User: The target is a TIGR03084 family protein: MINEILDDLRAESAVLDDLVAPLDDWSAPTPAAGWTVAHQISHLRWTDRIAVLAATDPDAFAERLKTASPDLVDVGAAEPVTLAEWRASRVALEEALLGVPAGGKVPWFGPPMSPASMATARLMETWAHGQDVADALGVVREPTARLKHVAHIAVRAFGYAFLVNGMSAPQEPVRVQLTGPGGEVWAWGPEDAENRITGPALDFCLLATRRRHRDDLAVTAVGDVARAWLPIAQAFAGPPGSGREKESS

The starting binder is a nanobody: QVQLVESGGGMVQPGGSLRLSCAASGFSLLEAWNSWVRRAPGKGPEWVSTILAYSDIASYADSVKGRFTISRDNAKNTLYLQMNSLKPEDTALYYCATYTRDDDLLDVHWGQGTQVTVSS

Computed backbone of the complex, before any changes:
């Protein structure tokens, strides 16, 4: 259960590690404004450390957040980082999540979640920031079955996307049906739902993590709820936004 | 059972101030994402502000940044929106909304809203 997710997180981290380990330096700018490859890796290291704190000492995590400033993410990303430090933070995170007692929850910047859900969120973050690094290096990553985890979070965040855009989450069900990288079908929601989202799983994940504009992607919405959701889909906590600019214009 | 009840709305002159309250029951605001959302006459909903769980880290729509402040009183389990330097454009029905997790399932809750009217 959590071990399968941690194996997938390890595999996803290894892909990013392989991209950055041979580089002479990490100064290349990425599509995230103001963030170099170093910022991307530092952010992942920083977030791992905060998750370790949350998992191993929830009271200390809560106390630290009482005085946190709104720019904490940018400050964390700007801290110097080494590859060894990021590798160490990944190991520490796995150990911390495995150490959470049965039924225990990990606090976060949103509602507390299970260790398995936290591991899945870390996988989504690693994939999404890894996309920024791949874009900076001009590398096209091979899609993998691990995209199912990213898509799952985006679907589970349906209500949150409406909330941060000032909308009531619709009650009508939505069918999300994606084509995986091996041609397999991944689906969420009722098979007979009128509202439907379809397309390649990679495209849906790029949309939901805001690494591409929807007009550059092959994702289709049918029905009023699905059409309302597609432009606002986001897999992560944070304010709403327009995402990446359309490249075809 | 989860309930959100807004209060504190009313009529105010341009340049004035109001503080909206949202009393929550059935769950802890500390452990949730909490937002203010408004709907102006003839317009769709507009996100105003969100405060993150366990913290005072908040974000704001550009239209209210510097004028509005979201806060949470954990002892009273109440969310606030302090609105200063009010403009006629701020006239709207204001809702509080929360995003909680129950048994790893995400859920969204809305109040019924409180009216704010900014006019001479």
């Amino acid at each position: 259960m959590i071990n399968e997710i941690l194996d997938d997180l390890r595999a996803e981290s290894a892909v990013l590690d392989d991209l950055v380990a041979p580089l002479d330096d990490w100064s290349a700018p990425t599509p995230a404004a103001g963030w170099t490859v170093a910022h991307q890796i530092s952010h992942l290291r920083w977030t791992d450390r905060i998750a370790v704190l949350a998992a191993t000492d929830p009271d200390a995590f809560a106390e630290r957040l009482k005085t946190a400033s709104p720019d904490l993410v940018d400050v964390g990303a700007a801290e110097p980082v080494t590859l060894a430090e990021w590798r160490a933070s990944r190991v520490a995170l796995e150990e911390a999540l495995l150490g959470v007692p049965a039924g225990g929850k990990v606090p976060w910047f949103g509602p507390p979640m299970s260790p398995a859900s936290m591991a899945t969120a870390r996988l989504m973050e690693t994939w999404a920031h890894g996309q920024d690094v791949a874009d900076a290096l001009g590398v096209v990553r091979e899609p993998t079955a691990r995209l199912k985890h990213v898509a799952h979070i985006a679907v589970r965040a349906f209500g949150y996307a409406f909330l941060v855009n000032g909308m009531s989450a619709p009650q009508e069900p939505v069918r999300v049906q994606l084509t995986g990288p091996g041609g397999e079908v991944w689906a969420w929601g009722p098979e007979d739902a009128e509202n439907r989202i379809t397309g390649p799983a990679l495209d849906f994940c790029l949309l939901a993590t805001r690494r591409r504009h929807r007009d550059d992607l092959a994702v289709t919405a049918v029905g009023d709820v699905a059409r309302a959701w597609l432009p606002i889909a986001q897999a992560f906590a944070g304010p709403p936004g327009s995402g990446r600019e359309k490249e075809s214009s | 059972q989860v309930q959100l009840v807004e209060s504190g709305g009313g009529m105010v002159q341009p340049g004035g101030s109001l503080r909206l309250s949202c009393a929550a029951s059935g769950f802890s605001l500390l452990e949730a994402w909490n937002s203010w959302v408004r709907r102006a006459p003839g317009k769709g909903p507009e996100w105003v502000s969100t405060i993150l769980a366990y913290s005072d880290i908040a974000s704001y729509a550009d239209s209210v940044k510097g004028r509005f402040t979201i806060s949470r009183d954990n002892a009273k389990n109440t969310l606030y929106l302090q609105m200063n330097s009010l403009k006629p454009e701020d006239t709207a029905l204001y809702y509080c909304a929360t995003y909680t997790r129950d048994d790893d399932l995400l859920d969204v809750h809305w109040g019924q809203g409180t009216q704010v009217t900014v006019s001479s």

Where do they meet?

Advisor: The site centers on a target loop, Pro107 to Ser114, and a helix carrying Arg156, Tyr160 and Leu163, with a flanking patch from Phe61 to Leu72. All three binder CDRs take part, along with some framework residues. Numbering is sequential along each chain and follows no antibody scheme. All structures and changes in binding here are predictions, not measurements.

User: Taking this nanobody as the template, what does A97W do in the first round?

Advisor: It comes out far behind in the prediction. Binder Ala97, at the base of CDR3, rests against target Leu163. With tryptophan there is no reliable bound arrangement, probably because the double ring cannot fit a space that suits a methyl group.

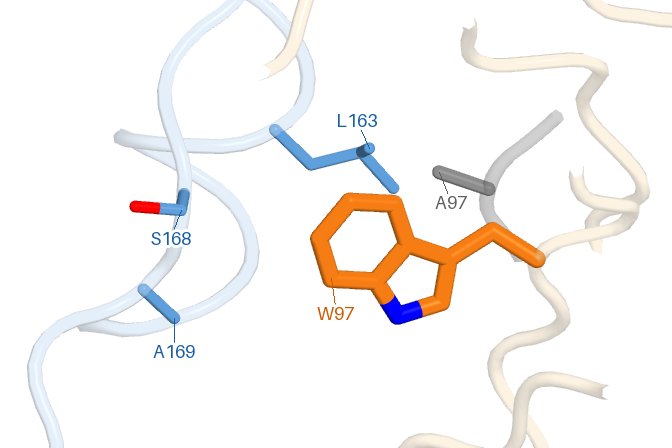
A97W is shown with the old side chain in gray, the new one in orange, and target Leu163, Ser168 and Ala169 in blue. Each close-up shows one of several predicted models, with close polar atoms joined by dashes; the description keeps to bonds found in a majority of the models.

User: What about I57P, in CDR2?

Advisor: That substitution is computed to be strongly unfavorable. Binder Ile57 makes nonpolar contact with target Ala68 and Leu72, whereas the proline variant cannot be placed with confidence. Proline has less reach and restricts the backbone, and either could matter.

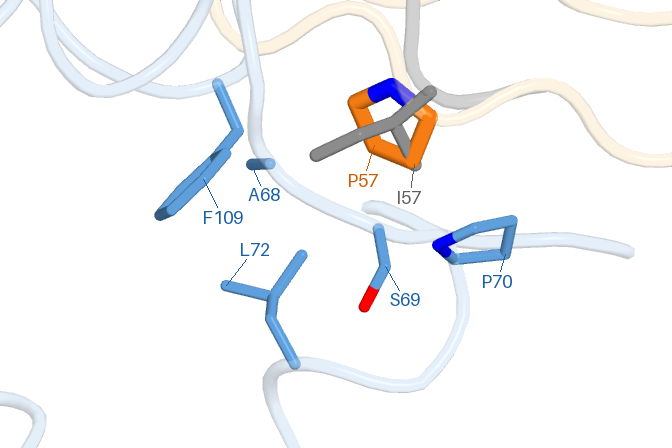
The I57P variant is laid onto the earlier design's pose, beside target Ala68, Leu72 and Phe109.

User: And A53K?

Advisor: It falls far behind in the prediction. Binder Ala53 forms a backbone-to-backbone hydrogen bond with target Phe109 and lies against Gly110. The lysine variant has no dependable pose, which suggests that this close approach leaves little room for a long, charged side chain.

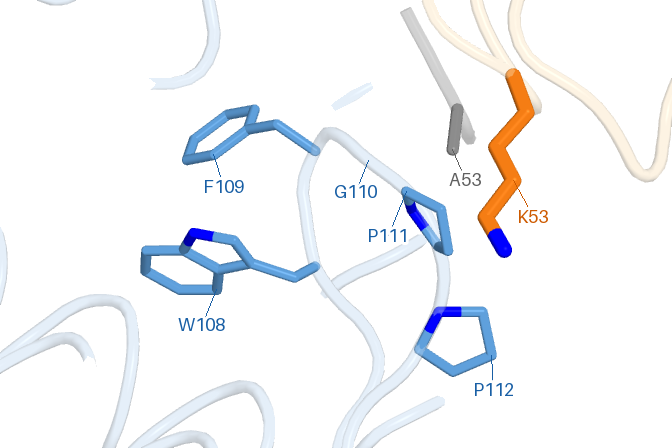
A53K is shown with target Phe109, Gly110 and neighboring loop residues.

User: How does W33I fare, in CDR1?

Advisor: It comes out ahead in the prediction and becomes the template. Binder Trp33 hydrogen-bonds to the backbone of target Phe109 and touches that residue, Gly110, Pro111, Tyr160 and Ala237. Isoleucine keeps only Gly110, Pro111 and Tyr160. Those losses do not explain a gain, though a compact hydrophobic group may sit more easily between loop and helix.

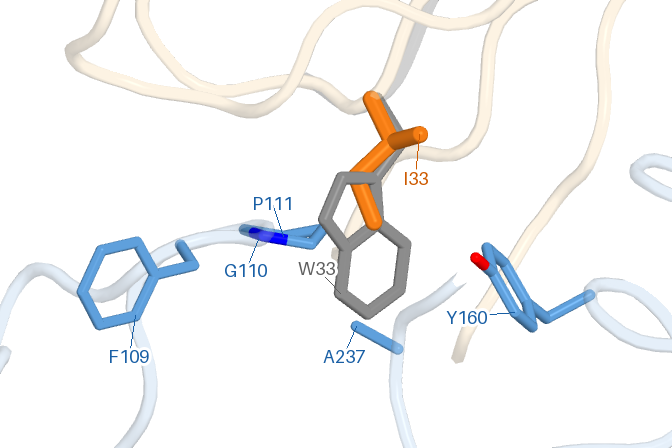
W33I appears among target Phe109, Gly110, Pro111, Tyr160 and Ala237.

User: What does Y99L do on that template?

Advisor: It is computed to be favorable, and is carried forward with W33I. In CDR3, binder Tyr99 meets target Pro111, Tyr160 and Leu163, and leucine retains the first two. Binder Ile33 shares that pair, so a smaller nonpolar side chain may relieve crowding there.

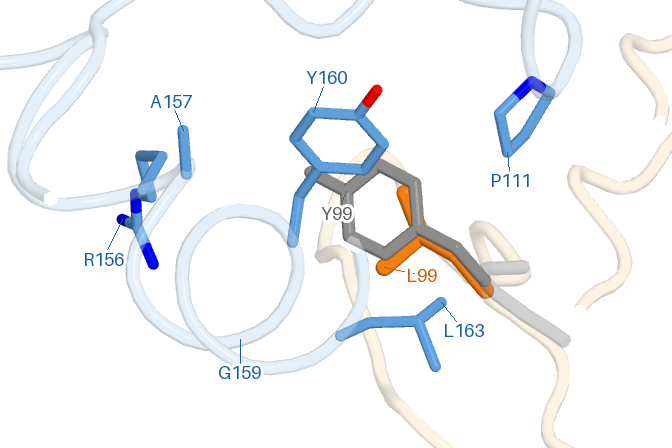
Y99L is shown near target Pro111, Tyr160 and Leu163.

User: What happens with R101W?

Advisor: The prediction puts it far behind. Binder Arg101 lies along target Pro111 and Met113 and hydrogen-bonds to the Pro112 backbone. Tryptophan keeps that bond and Pro111, but trades Met113 for Arg156. Binder Asp104 also loses both hydrogen bonds to target Ser114, so the bulky ring may disturb the surrounding CDR3.

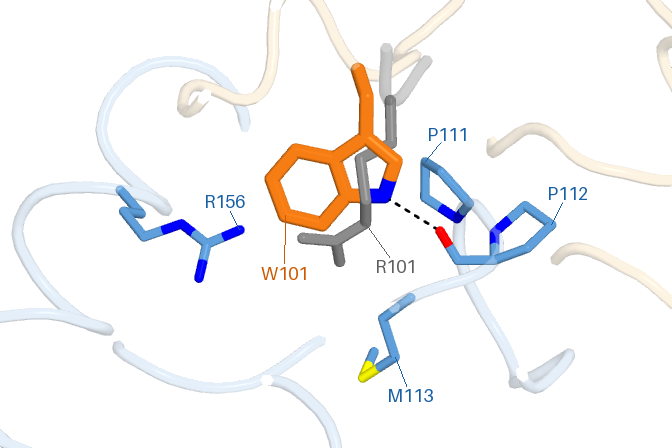
R101W appears with target Pro111, Pro112, Met113 and Arg156.

User: And R101Y at the same position?

Advisor: This too is computed to be highly unfavorable. Of arginine's partners, tyrosine keeps only target Pro111, and binder Asp104 loses its bonds to the target's Ser114 backbone and Ser117. A slender, flexible hydrogen-bond donor seems to suit this spot better than either ring.

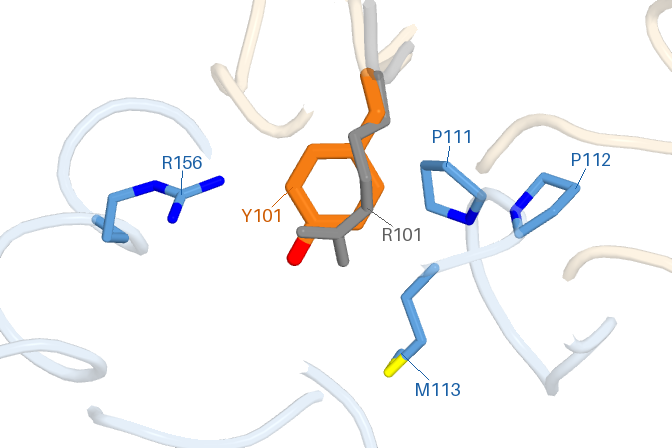
R101Y is shown beside target Pro111, Pro112, Met113 and Arg156.

User: Back in CDR2, what does Y54L do?

Advisor: It comes out about level in the prediction, and the template keeps tyrosine. Binder Tyr54 spans target Phe61, Leu65, Pro107 and Pro112, while leucine reaches just Phe61 and Leu65. Covering those two hydrophobic residues may be most of what this position needs to do.

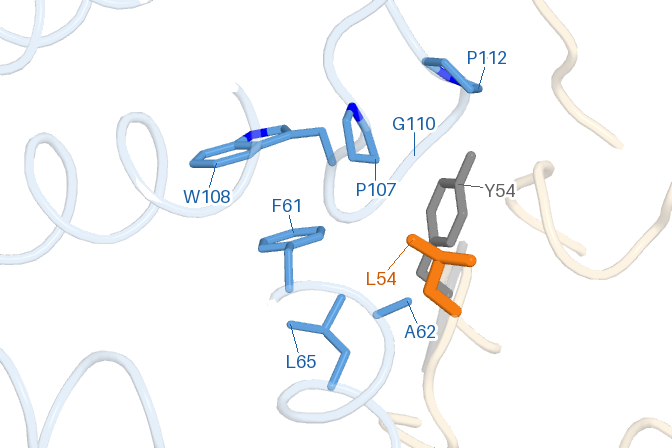
Y54L appears with target Phe61, Leu65, Pro107 and Pro112.

User: How about D104Q?

Advisor: It is computed to be unfavorable by a wide margin. Binder Asp104 hydrogen-bonds to target Ser114, through both backbone and side chain, and to Ser117. Glutamine makes none of these bonds, showing only one from its own backbone to target Arg156. A short carboxylate probably gathers the clustered donors in a way the longer, neutral amide cannot.

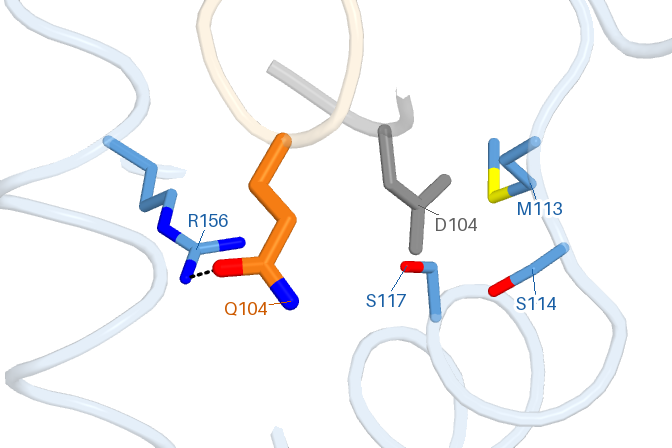
D104Q is shown with target Ser114, Ser117 and Arg156.

User: What comes of S35V, in CDR1?

Advisor: This round comes out ahead in the prediction, so Val35 joins Ile33 and Leu99 in the template. Binder Ser35 only grazes target Leu163, while valine sits firmly against it, and binder Tyr54 gains contact with target Ala62. Offering the leucine a nonpolar partner in place of a hydroxyl is the likely benefit.

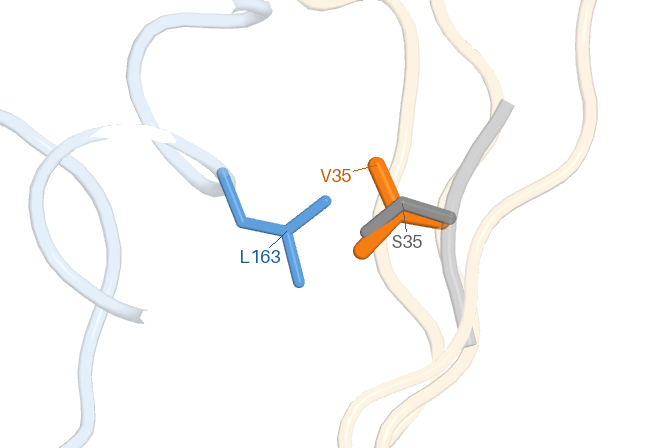
S35V appears next to target Leu163.

User: What about Y54D?

Advisor: It lands far behind in the prediction. Binder Tyr54 now covers target Phe61, Ala62, Leu65, Pro107 and Pro112, and aspartate yields no trustworthy pose. Since leucine is tolerated, the trouble is more plausibly a charge on a greasy patch than the missing ring.

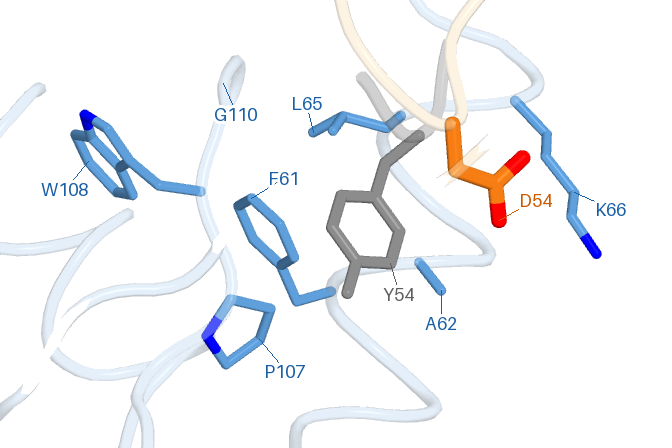
Y54D is shown near target Phe61, Ala62, Leu65 and Pro107.

User: And A53Y?

Advisor: That is computed to be very unfavorable. Binder Ala53 nestles against target Phe109 and Gly110, with its backbone bond to Phe109, but the tyrosine variant's placement is uncertain. Lysine and tyrosine differ chemically yet fare alike, which points to size as the problem.

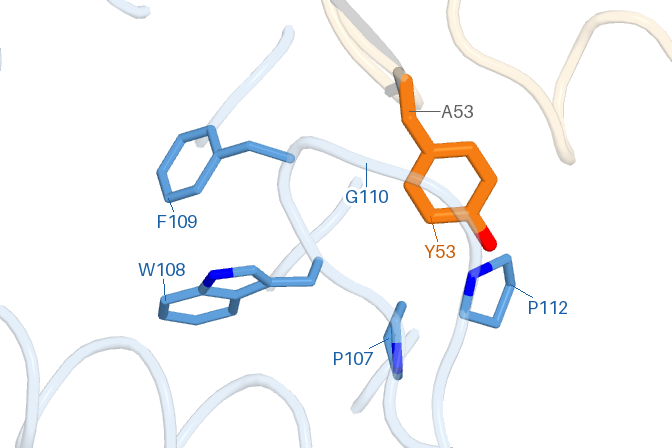
A53Y appears beside target Trp108, Phe109 and Gly110.

User: How does I57Y do?

Advisor: It comes out behind in the prediction. Binder Ile57 touches target Ala68, Leu72 and Phe109, and tyrosine exchanges them all for Pro70. Binder Trp110 picks up target Gly166, apparently without making up the loss. A branched aliphatic group seems to fit here better than tyrosine or proline.

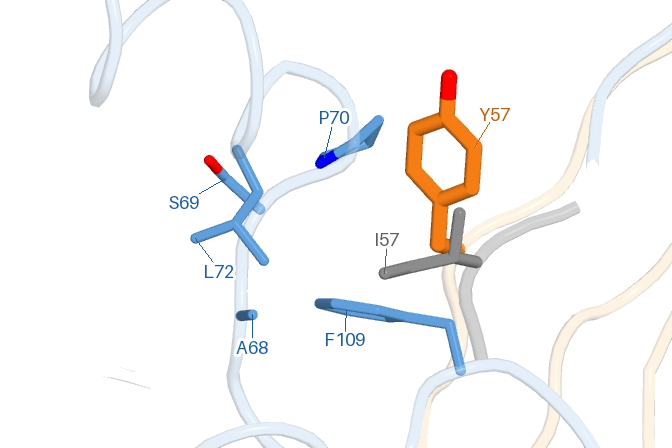
I57Y is shown with target Ala68, Pro70, Leu72 and Phe109.

User: What does R101W do now that the template has Val35?

Advisor: Again it is computed to be strongly unfavorable. Tryptophan touches target Pro111 and Arg156, giving up arginine's Met113 contact and, this time, the Pro112 backbone bond. Binder Tyr54 loses target Ala62 and Leu65, binder Leu99 shifts from target Pro111 to Leu163, and binder Leu105 gains target Arg156. The ring appears to unsettle the interface on both templates.

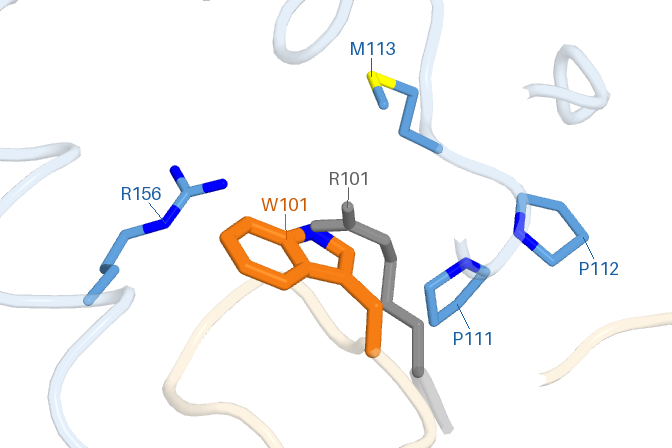
R101W is drawn among target Pro111, Pro112, Met113 and Arg156.

User: And L106W, in CDR3?

Advisor: The prediction places it behind the template. Binder Leu106 only brushes target Pro111, Arg156 and Ala157, whereas tryptophan presses against Arg156, Ala157 and Tyr160. Binder Asp104 gains a hydrogen bond to target His152 and a salt bridge to Arg156, but loses both bonds to Ser114. Binder Arg101 also loses its bond to target Pro112. The new contacts seem to be worth less than the original hold on the loop.

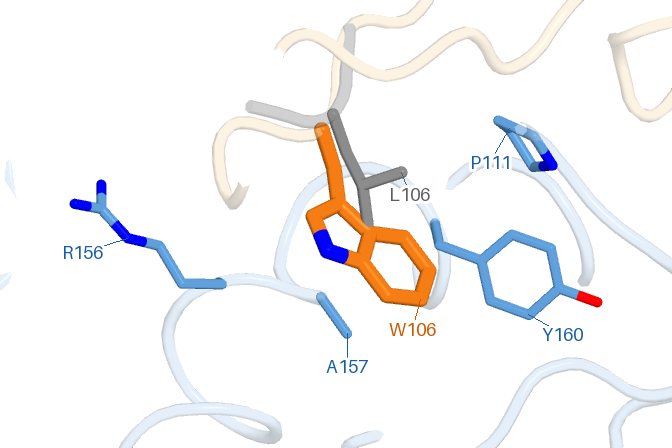
L106W appears with target Pro111, Arg156, Ala157 and Tyr160.

User: Which design ranks best overall?

Advisor: W33I+S35V+Y99L, which comes out far ahead of the start in the prediction and has a confidently modelled interface. Its sequence is: QVQLVESGGGMVQPGGSLRLSCAASGFSLLEAINVWVRRAPGKGPEWVSTILAYSDIASYADSVKGRFTISRDNAKNTLYLQMNSLKPEDTALYYCATLTRDDDLLDVHWGQGTQVTVSS

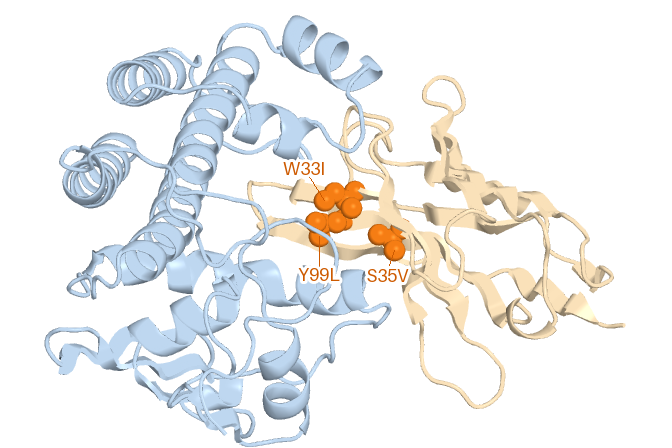
The whole final complex shows the target in pale blue, the binder in pale orange, and side chains that differ from the start as orange spheres.

User: What does this target want from a binder?

Advisor: The predictions favor compact hydrophobic side chains in the middle: binder Ile33 and Leu99 against target Pro111 and Tyr160, and binder Val35 against target Leu163. They also favor polar anchors, with binder Arg101 bonding to the target's Pro112 backbone and binder Asp104 to target Ser114 and Ser117.

On the flank, binder position 54 accepts tyrosine or leucine, and position 57 does best with isoleucine among those tried. Binder framework residues Val37, Pro45, Trp47 and Trp110 cover the target around Leu163 to Ser168, though no round tests them.

The predictions argue against bulk in place of binder Ala53 or Ala97, a negative charge at 54, aromatic rings at 101, and extra contact that comes at the cost of the polar anchors.